# Gripping a glycine-tipped tail: an antibody against a MoaD/ThiS family protein

How does an antibody hold a site that partly lacks side chains? On this bacterial MoaD/ThiS family protein, a largely hydrophobic patch lay beside a tail ending in two glycines. The patch offered surfaces for packing, while the tip offered little but backbone.

The target: MQVHYYGGTAEAAGTSEETVETPTGLSVNQLLDHLRNLHPGLGRLLGVCTLFVDGSAVRGEQIVPARAQVEVLPPFAGG

The starting antibody Fv: VH: EVQLVESGGGLVKPGGSLKLSCAASGFTSDEYVMSWVRQTPEKRLELVAHIIILVDNKYYPDTVKGRFTISRDNAKNTLYLQMSSLKSEDTAMYYCTRFDFDEKLGYYWGQGTTLTVSS VL: DIVMTQSHKFMSTSVGDRVSITCKASQDIPIVLAWYQQRPGQSPKLLIYSESNRYTGVPDRFTGSGSGTDFTFTISSVQAEDLAVYYCQQSLNLPSTFGGGTKLEIK

Predicted complex (target, then binder):
């Protein structure tokens, strides 16, 4: 899957995008744990980010397909 | 210089419709969120709608869902709020806001446009 | 919805005083708490984000503190231009919600 970081999450990850190699889909919780391990600088920040797949917010135990484009958005002022 | 300018406010009777506009200029980012935030006569601030441009995602709180529609015209750099089935509780100053992800906390408010819903 | 409560609608102070405005959330708000200033006749502007970080250009006299459900906004030495309504805001859950505002009056 392709993961794209925006704003402060890109700075904390040290990259704006990366490929996560996976043979199957991951739950959002599994993906978040994986991204924290790859990028310790993300830390608690990921816990307040919203992940989007195909324009829809995904969370918790929802499955992210292995070939998905994932957008990691930090919280934004005013919303 | 960056600028947000709201327009289209006015006096409308209950059940009526009105379309607000927000002209954006001077911005260089394409990674942003735009929102409508209203301030009631009692000075309460309320999110009315947002659009996350990156993912083409729209949000409406239950108080306006089904009655209001946020949209944009990229060619004109203009955000719209189409309002229908207006109620007296929709009376407020409507602010356009913009948050840019690729600038460190670029957050901008317009000066607002006033909607009055009265019989 | 997360309810943000500012217990004081009005506070009166004098130039040079220290004043603190409080905000209480109906549930735990990790990180995403902001404070806004709205001067008479102006739109709100962001002063504090992420609980305690000052926005660009905001003077050092403005500080934010607290965590969880209890948050405080402090002006260390009030100036005449600080006459405004102050709002807290949570951005954890949609809809993002604001406190009811605290109007600071300067004697």
């Amino acid at each position: 899957m392709q993961v794209h970081y925006y704003g402060g999450t890109a700075e904390a990850a040290g990259t704006s995008e990366e490929t996560v190699e996976t043979p199957t889909g991951l739950s959002v919780n599994q993906l978040l744990d994986h991204l924290r391990n790859l990028h310790p600088g993300l830390g608690r920040l990921l816990g307040v980010c919203t992940l989007f797949v195909d324009g829809s917010a995904v969370r918790g135990e929802q499955i992210v397909p292995a070939r998905a484009q994932v957008e990691v958005l930090p919280p934004f002022a005013g919303g | 210089e960056v600028q947000l300018v709201e327009s289209g406010g006015g006096l409308v009777k209950p059940g009526g419709s009105l379309k607000l506009s927000c002209a954006a200029s001077g911005f260089t980012s394409d990674e942003y969120v735009m929102s409508w935030v209203r301030q009631t006569p009692e000075k309460r601030l309320e999110l009315v709608a947002h659009i996350i441009i990156l993912v083409d995602n729209k949000y409406y709180p239950d108080t306006v869902k089904g009655r209001f529609t946020i949209s944009r015209d990229n060619a004109k750099n203009t955000l719209y709020l189409q309002m229908s089935s207006l109620k007296s509780e929709d009376t407020a100053m409507y602010y356009c806001t913009r948050f840019d992800f690729d600038e460190k906390l670029g957050y901008y408010w317009g000066q607002g446009t006033t909607l009055t819903v009265s019989s | 919805d997360i309810v943000m409560t500012q217990s004081h609608k009005f506070m009166s102070t004098s130039v040079g005083d220290r004043v603190s405005i409080t905000c209480k959330a109906s549930q735990d708000i990790p990180i995403v708490l902001a404070w806004y200033q709205q001067r008479p006749g102006q739109s709100p502007k962001l002063l504090i984000y992420s609980e305690s970080n000052r926005y660009t250009g905001v003077p050092d006299r403005f500080t934010g503190s607290g965590s969880g459900t209890d948050f405080t906004f402090t002006i260390s030495s009030v100036q005449a231009e600080d006459l405004a309504v102050y709002y807290c805001q949570q951005s954890l859950n949609l809809p993002s919600t604001f406190g009811g505002g605290t109007k600071l009056e300067i004697k």

Every structure and binding outcome here was predicted by computation, and none came from an experiment. Numbering runs sequentially along each chain. Antibody residues are marked heavy-chain or light-chain, and unmarked residues belong to the target. Each candidate was built on, and compared with, the working design, meaning the best so far.

## Heavy-chain N57T and light-chain V32Y

Heavy-chain Asn57 lay against Phe52 and hydrogen-bonded to the Gly55 backbone, while light-chain Val32 touched Val48 and Pro75. With threonine and tyrosine in their places, predicted binding was much weaker. No reliable pose emerged to explain why, and the starting design stayed.

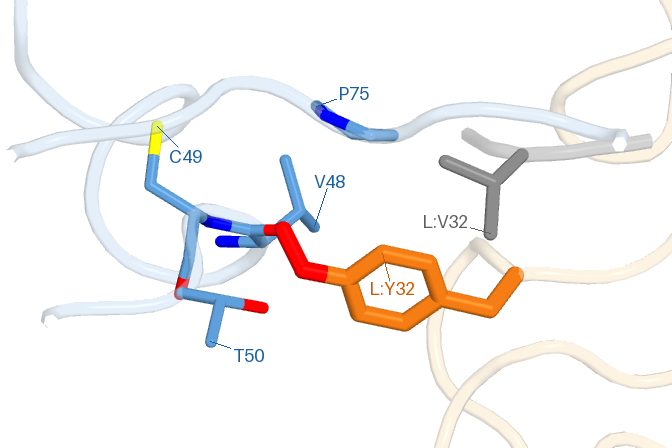
Light-chain V32Y beside Val48 and Pro75, with the old side chain gray, the new one orange and target residues blue. The close-ups each come from a single predicted structure, whose polar contacts are dashed; only those that persist from model to model count as bonds in the text.

## Heavy-chain H50L and F101Q

Heavy-chain His50 grazed Phe76, and heavy-chain Phe101 rested on Leu73, Pro74 and Phe76. These substitutions were predicted to weaken binding greatly. The pose was uncertain, but a polar glutamine plausibly suited that greasy surface poorly.

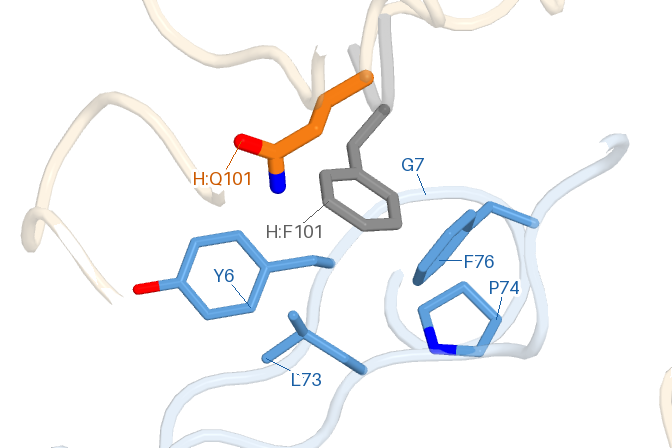
Heavy-chain F101Q, laid onto the earlier pose, near Leu73, Pro74 and Phe76.

## Heavy-chain F101Q and Y107F

The same glutamine came with removal of the hydroxyl from heavy-chain Tyr107, which touched Ala77. Predicted binding was weaker, again without a dependable pose. Suspicion fell on the shared F101Q, although it was never tested alone.

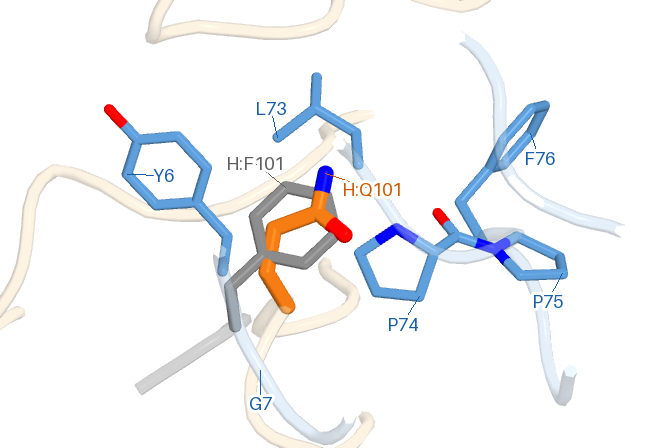
Heavy-chain F101Q near Tyr6, Leu73, Pro74 and Phe76.

## Heavy-chain L54V and light-chain L94D

Heavy-chain Leu54 contacted Tyr6 and Leu73, whereas light-chain Leu94 had no lasting target contact. This pair was predicted to strengthen binding and entered the working design.

The valine kept both partners, and the aspartate stayed unengaged. Elsewhere, heavy-chain Leu47 reached Gly79 and light-chain Pro30 reached Val48, suggesting a subtle resettling that neither substitution could claim alone.

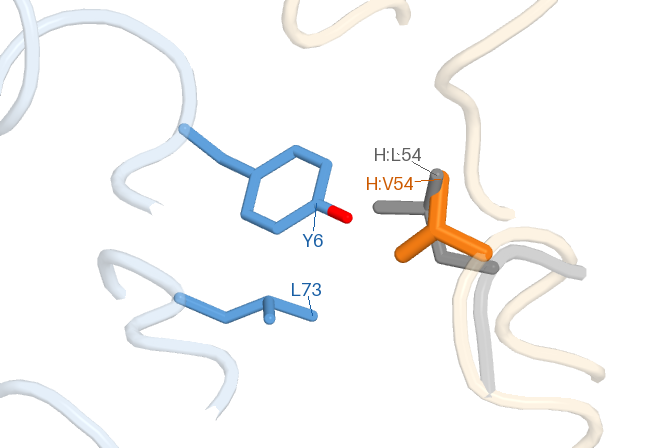
Heavy-chain L54V beside Tyr6 and Leu73.

## Heavy-chain E31V and F99M, light-chain P30Y and Q89S

Heavy-chain Glu31 touched Tyr6, heavy-chain Phe99 touched Phe76, and light-chain Pro30 touched Val48. Light-chain Gln89 hydrogen-bonded to the Gly78 backbone. Changing all four gave weaker predicted binding.

The valine, methionine and tyrosine kept those partners, but the serine lost hold of the tail, probably because it was too short. Light-chain Ile31 also left Val48.

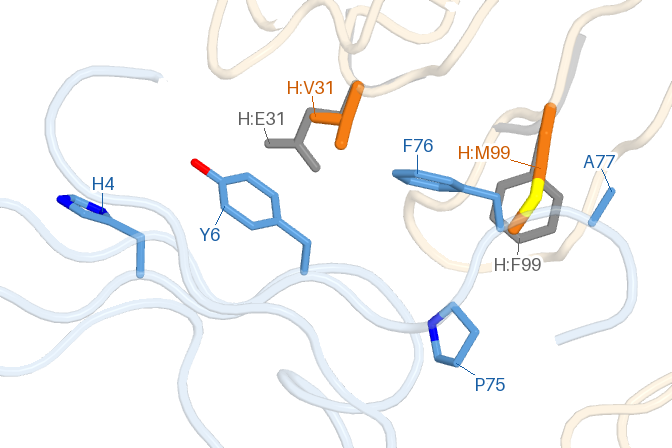
Heavy-chain F99M and E31V with Tyr6, Phe76 and Ala77.

## Heavy-chain V33A and F101L, light-chain L92R and S96G

Heavy-chain Val33 met Phe76, and heavy-chain Phe101 spanned Tyr6, Leu73, Pro74 and Phe76. Light-chain Leu92 met Val48, and light-chain Ser96 met Gly79. The candidate was predicted to bind more weakly.

It adopted a different pose, with the new leucine at Arg44 and Leu45 and the arginine salt-bridged to Glu71. That charge pair apparently did not repay the loss of the original packing.

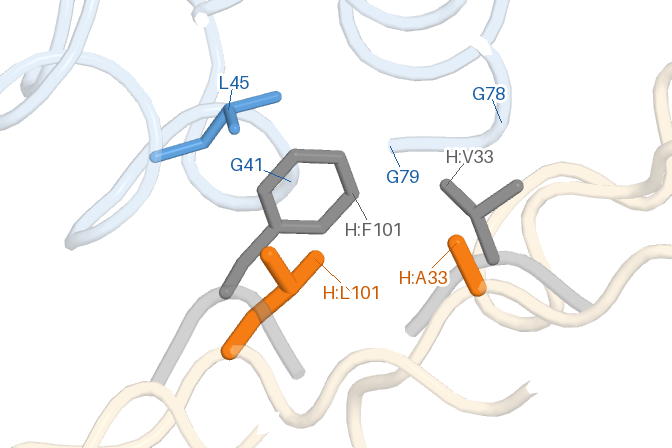
Heavy-chain F101L and V33A near Leu45, Gly78 and Gly79, with the old binder laid onto the new pose.

## Heavy-chain V33G and F99Y

Both original side chains pressed against Phe76. Replacing them was predicted to weaken binding sharply. The antibody could not be placed with confidence, though glycine may have removed support for the target's ring.

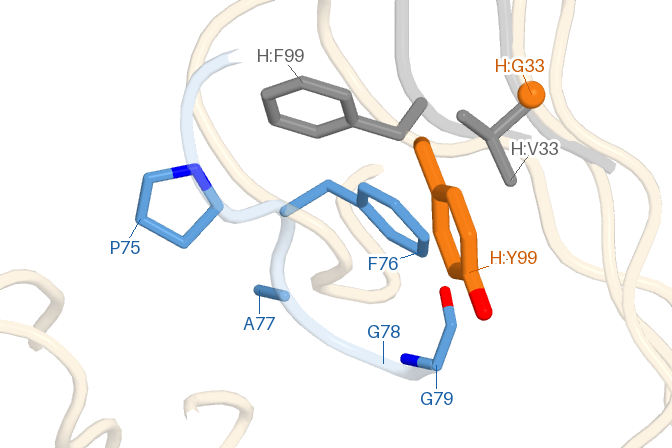
Heavy-chain F99Y and V33G, laid onto the earlier pose, around Phe76 and Ala77.

## Heavy-chain N57H, F99A, L105G and Y107S

Among these heavy-chain positions, 57 engaged Phe52 and Gly55, 99 touched Phe76, 105 had no steady partner, and 107 held Ala77 and the Gly78 backbone. Predicted binding was essentially unchanged, so the working design stood.

Histidine reproduced the asparagine's packing and hydrogen bond, while alanine and serine only brushed the tail. The two lost rings seemed dispensable here, unless gains and losses had cancelled.

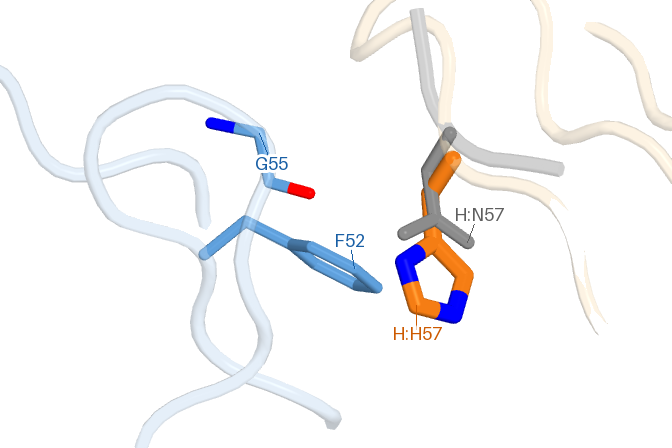
Heavy-chain N57H beside Phe52 and Gly55.

## Heavy-chain V33T and K104G

Heavy-chain Val33 supported Phe76, and heavy-chain Lys104 made no persistent contact. Predicted binding became far weaker, with no trustworthy pose. Threonine resembles valine in shape, so its hydroxyl may have been unwelcome beside the ring, although the glycine could also have contributed.

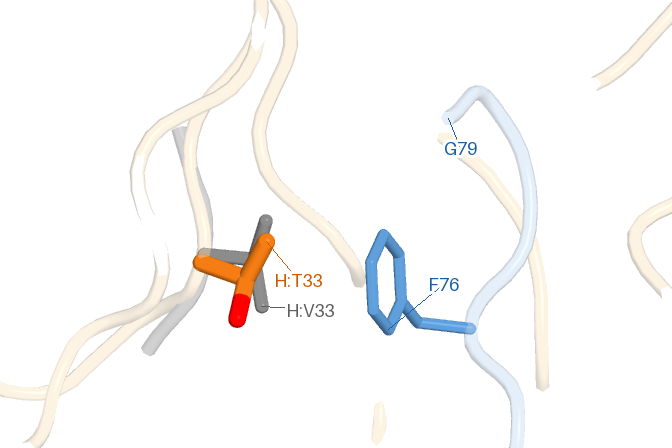
Heavy-chain V33T, laid onto the earlier pose, near Phe76 and Gly79.

## Heavy-chain M34L, F99A, K104G and L105G

Of the residues replaced, only heavy-chain Phe99 steadily touched the target, at Phe76. Together the substitutions were predicted to strengthen binding, and all were carried forward.

The alanine merely skimmed Phe76 and Ala77, and the other three stayed unengaged. However, heavy-chain Asp102 now met Gly7 and Pro74 and hydrogen-bonded to the Gly8 backbone. Less bulk and two flexible glycines may have let the CDR-H3 loop settle against the target.

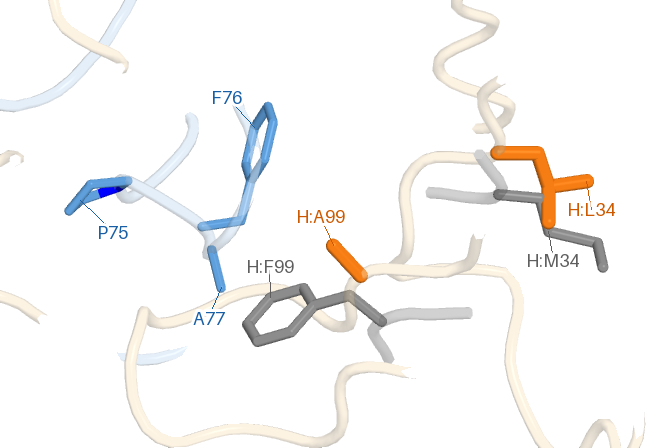
Heavy-chain F99A and M34L with Pro75, Phe76 and Ala77.

## Heavy-chain E103M and light-chain V32W

Heavy-chain Glu103 lay along Pro75 and Phe76, sharing a backbone hydrogen bond with Pro75, which light-chain Val32 only grazed. Predicted binding stayed about level, and neither substitution was kept.

Methionine added Ala77 and tryptophan covered Val48 and Pro75, but the backbone bond disappeared. Extra packing perhaps just offset that loss.

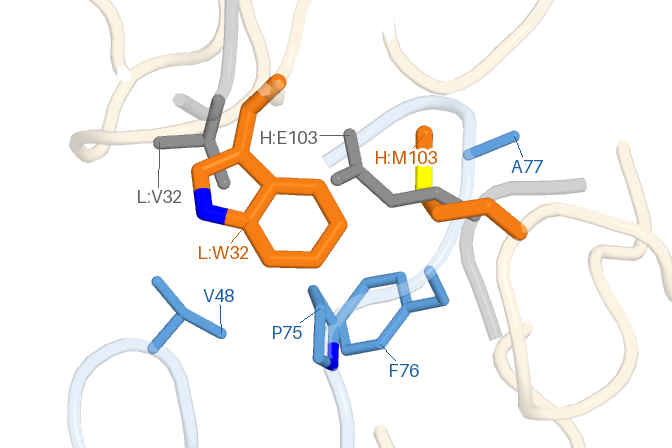
Heavy-chain E103M and light-chain V32W with Val48, Pro75, Phe76 and Ala77.

## Heavy-chain D102Y and light-chain I31L

Heavy-chain Asp102 touched Gly7 and Pro74 and bonded to the Gly8 and Pro75 backbones. Light-chain Ile31 touched Val48. The candidate showed little change in predicted binding and was set aside.

Leucine retained Val48, while tyrosine scarcely reached Gly7. A hydrogen bond from light-chain Tyr36 to the Gly78 backbone may have compensated, so the aspartate did not appear essential.

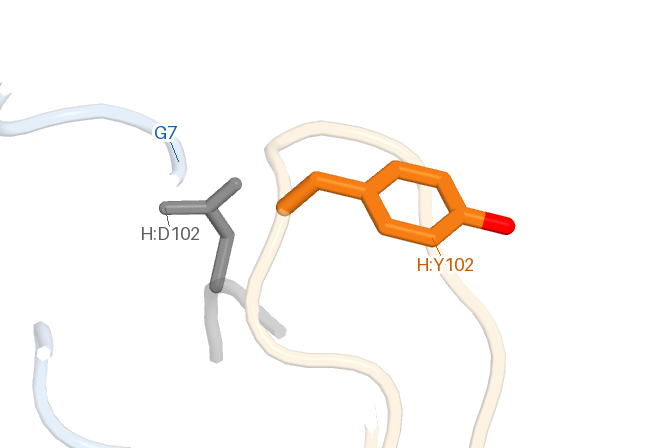
Heavy-chain D102Y near Gly7, with the old binder laid onto the new pose.

## Heavy-chain F101I and light-chain V32A

Heavy-chain Phe101 covered Tyr6, Leu73 and Pro74, and light-chain Val32 brushed Pro75. Predicted binding was about the same, leaving the working design in place.

Isoleucine preserved the ring's contacts, and alanine sat against Pro75. A hydrophobic side chain of suitable shape apparently served without being aromatic.

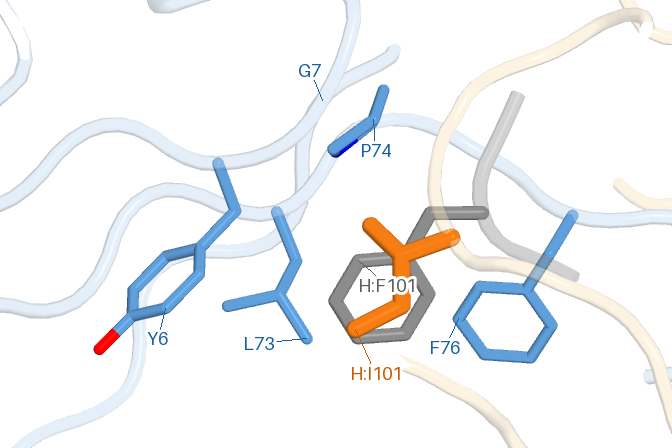
Heavy-chain F101I beside Tyr6, Leu73 and Pro74.

## Heavy-chain V33W and light-chain S91N

Heavy-chain Val33 contacted Phe76, while light-chain Ser91 hydrogen-bonded to the Gly79 backbone. Enlarging both was predicted to weaken binding.

Tryptophan spread across Pro74, Pro75 and Phe76, but the pose shifted. Asparagine met Phe76 instead of Gly79, and heavy-chain Asp102 lost Gly7, Gly8 and Pro74. The added bulk probably displaced useful contacts.

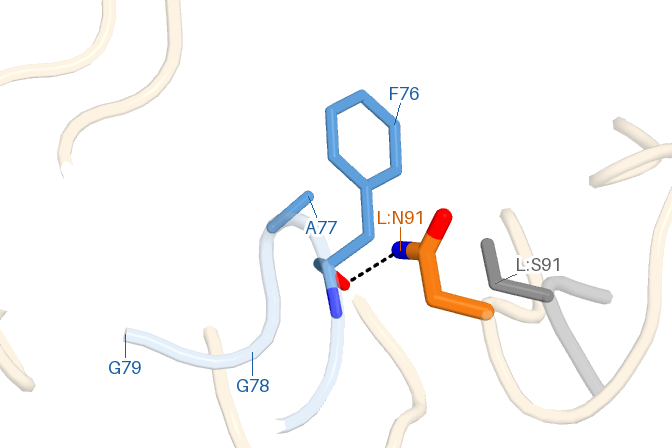
Light-chain S91N beside the tail from Phe76 to Gly79.

## Heavy-chain N57H and light-chain D94P

Heavy-chain Asn57 still engaged Phe52 and the Gly55 backbone, and light-chain Asp94 had no regular partner. Predicted binding was stronger, and this candidate became the working design.

Histidine kept both interactions, and proline lightly touched Arg59. Heavy-chain Ile52 gained Phe76, light-chain Ile31 gained Arg44, and light-chain Val32 gained Val48. Proline may have stiffened its loop favorably, but its effect was not separated from the histidine's.

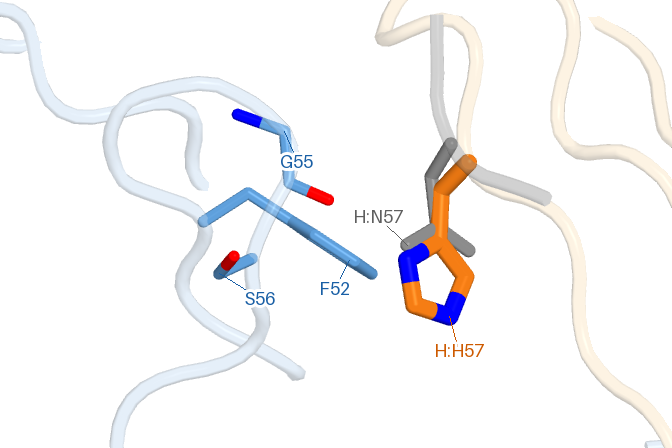
Heavy-chain N57H with Phe52, Gly55 and Ser56.

## Heavy-chain A99I and light-chain Q89Y

Heavy-chain Ala99 now rested on Phe76, and light-chain Gln89 held Gly78 by packing and a backbone hydrogen bond. These substitutions were predicted to weaken binding severely.

Isoleucine kept Phe76, but tyrosine touched Ala77 instead of Gly78. Heavy-chain Phe101 lost Tyr6, and heavy-chain Asp102 lost Gly7 and Gly8, suggesting that crowding near the tail had disturbed CDR-H3.

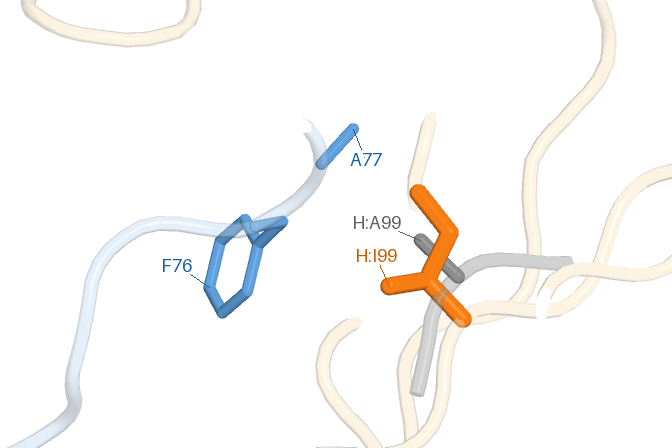
Heavy-chain A99I beside Phe76 and Ala77.

## Heavy-chain D100Y and F101S

Heavy-chain Asp100 skimmed Phe76, while heavy-chain Phe101 lay across Tyr6, Leu73 and Pro74. Much weaker predicted binding followed.

Tyrosine hardly reached Ala77, and serine touched Pro74 and Phe76 but gave up Tyr6 and Leu73. It was probably too small and polar to cover that patch.

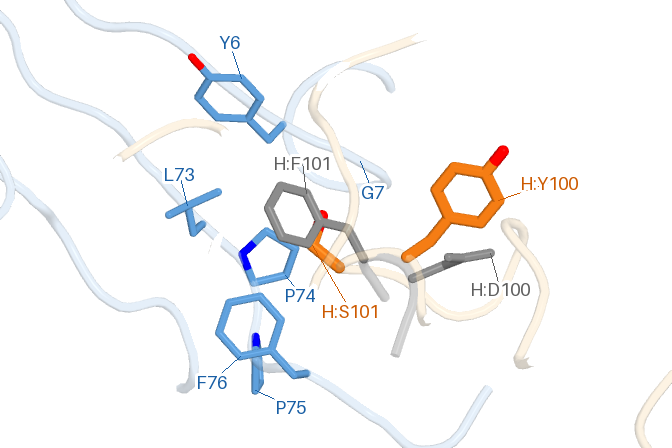
Heavy-chain F101S and D100Y near Tyr6, Leu73, Pro74 and Phe76.

## The resulting design and what the target favored

The best design combined heavy-chain M34L, L54V, N57H, F99A, K104G and L105G with light-chain L94P. Its predicted binding was far stronger than the starting antibody's, and its interface was modelled with moderate confidence.

Its sequence: VH: EVQLVESGGGLVKPGGSLKLSCAASGFTSDEYVLSWVRQTPEKRLELVAHIIIVVDHKYYPDTVKGRFTISRDNAKNTLYLQMSSLKSEDTAMYYCTRADFDEGGGYYWGQGTTLTVSS VL: DIVMTQSHKFMSTSVGDRVSITCKASQDIPIVLAWYQQRPGQSPKLLIYSESNRYTGVPDRFTGSGSGTDFTFTISSVQAEDLAVYYCQQSLNPPSTFGGGTKLEIK

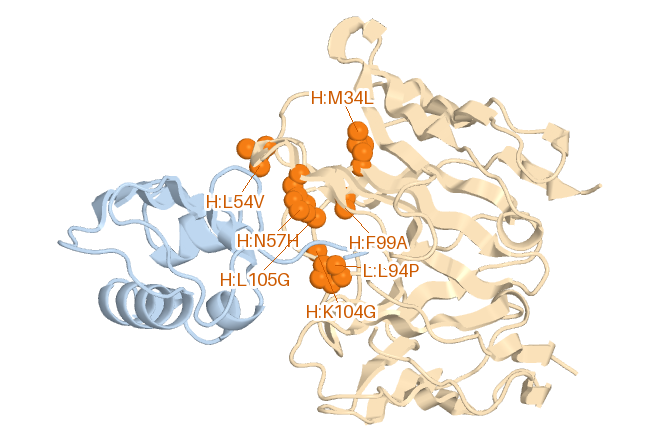
The whole final complex, with the target pale blue, the antibody pale orange and side chains that differ from the start as orange spheres.

Because substitutions always came in groups, the lesson for each position remained an inference. The predictions favored hydrophobic cover for Tyr6, Leu73 and Pro74, supplied by phenylalanine or isoleucine at heavy-chain 101. They favored valine at heavy-chain 33 against Phe76, since every candidate with a smaller, larger or more polar residue there fared worse. Aliphatic side chains at heavy-chain 52, 54 and 55 covered the target's strands, and histidine or asparagine at heavy-chain 57 joined Phe52 packing to a Gly55 hydrogen bond.

Along the tail, the predictions favored alanine at heavy-chain 99 in company with glycines at 104 and 105, an arrangement in which heavy-chain 102 and 103 paired with the Pro75 backbone. Hydrophobic residues at light-chain 31 and 32 met Val48, while light-chain Gln89 and Ser91 hydrogen-bonded to the terminal glycines. The changes to avoid were polar side chains at heavy-chain 33 or 101, and substitutions that crowded the tail or surrendered those light-chain hydrogen bonds.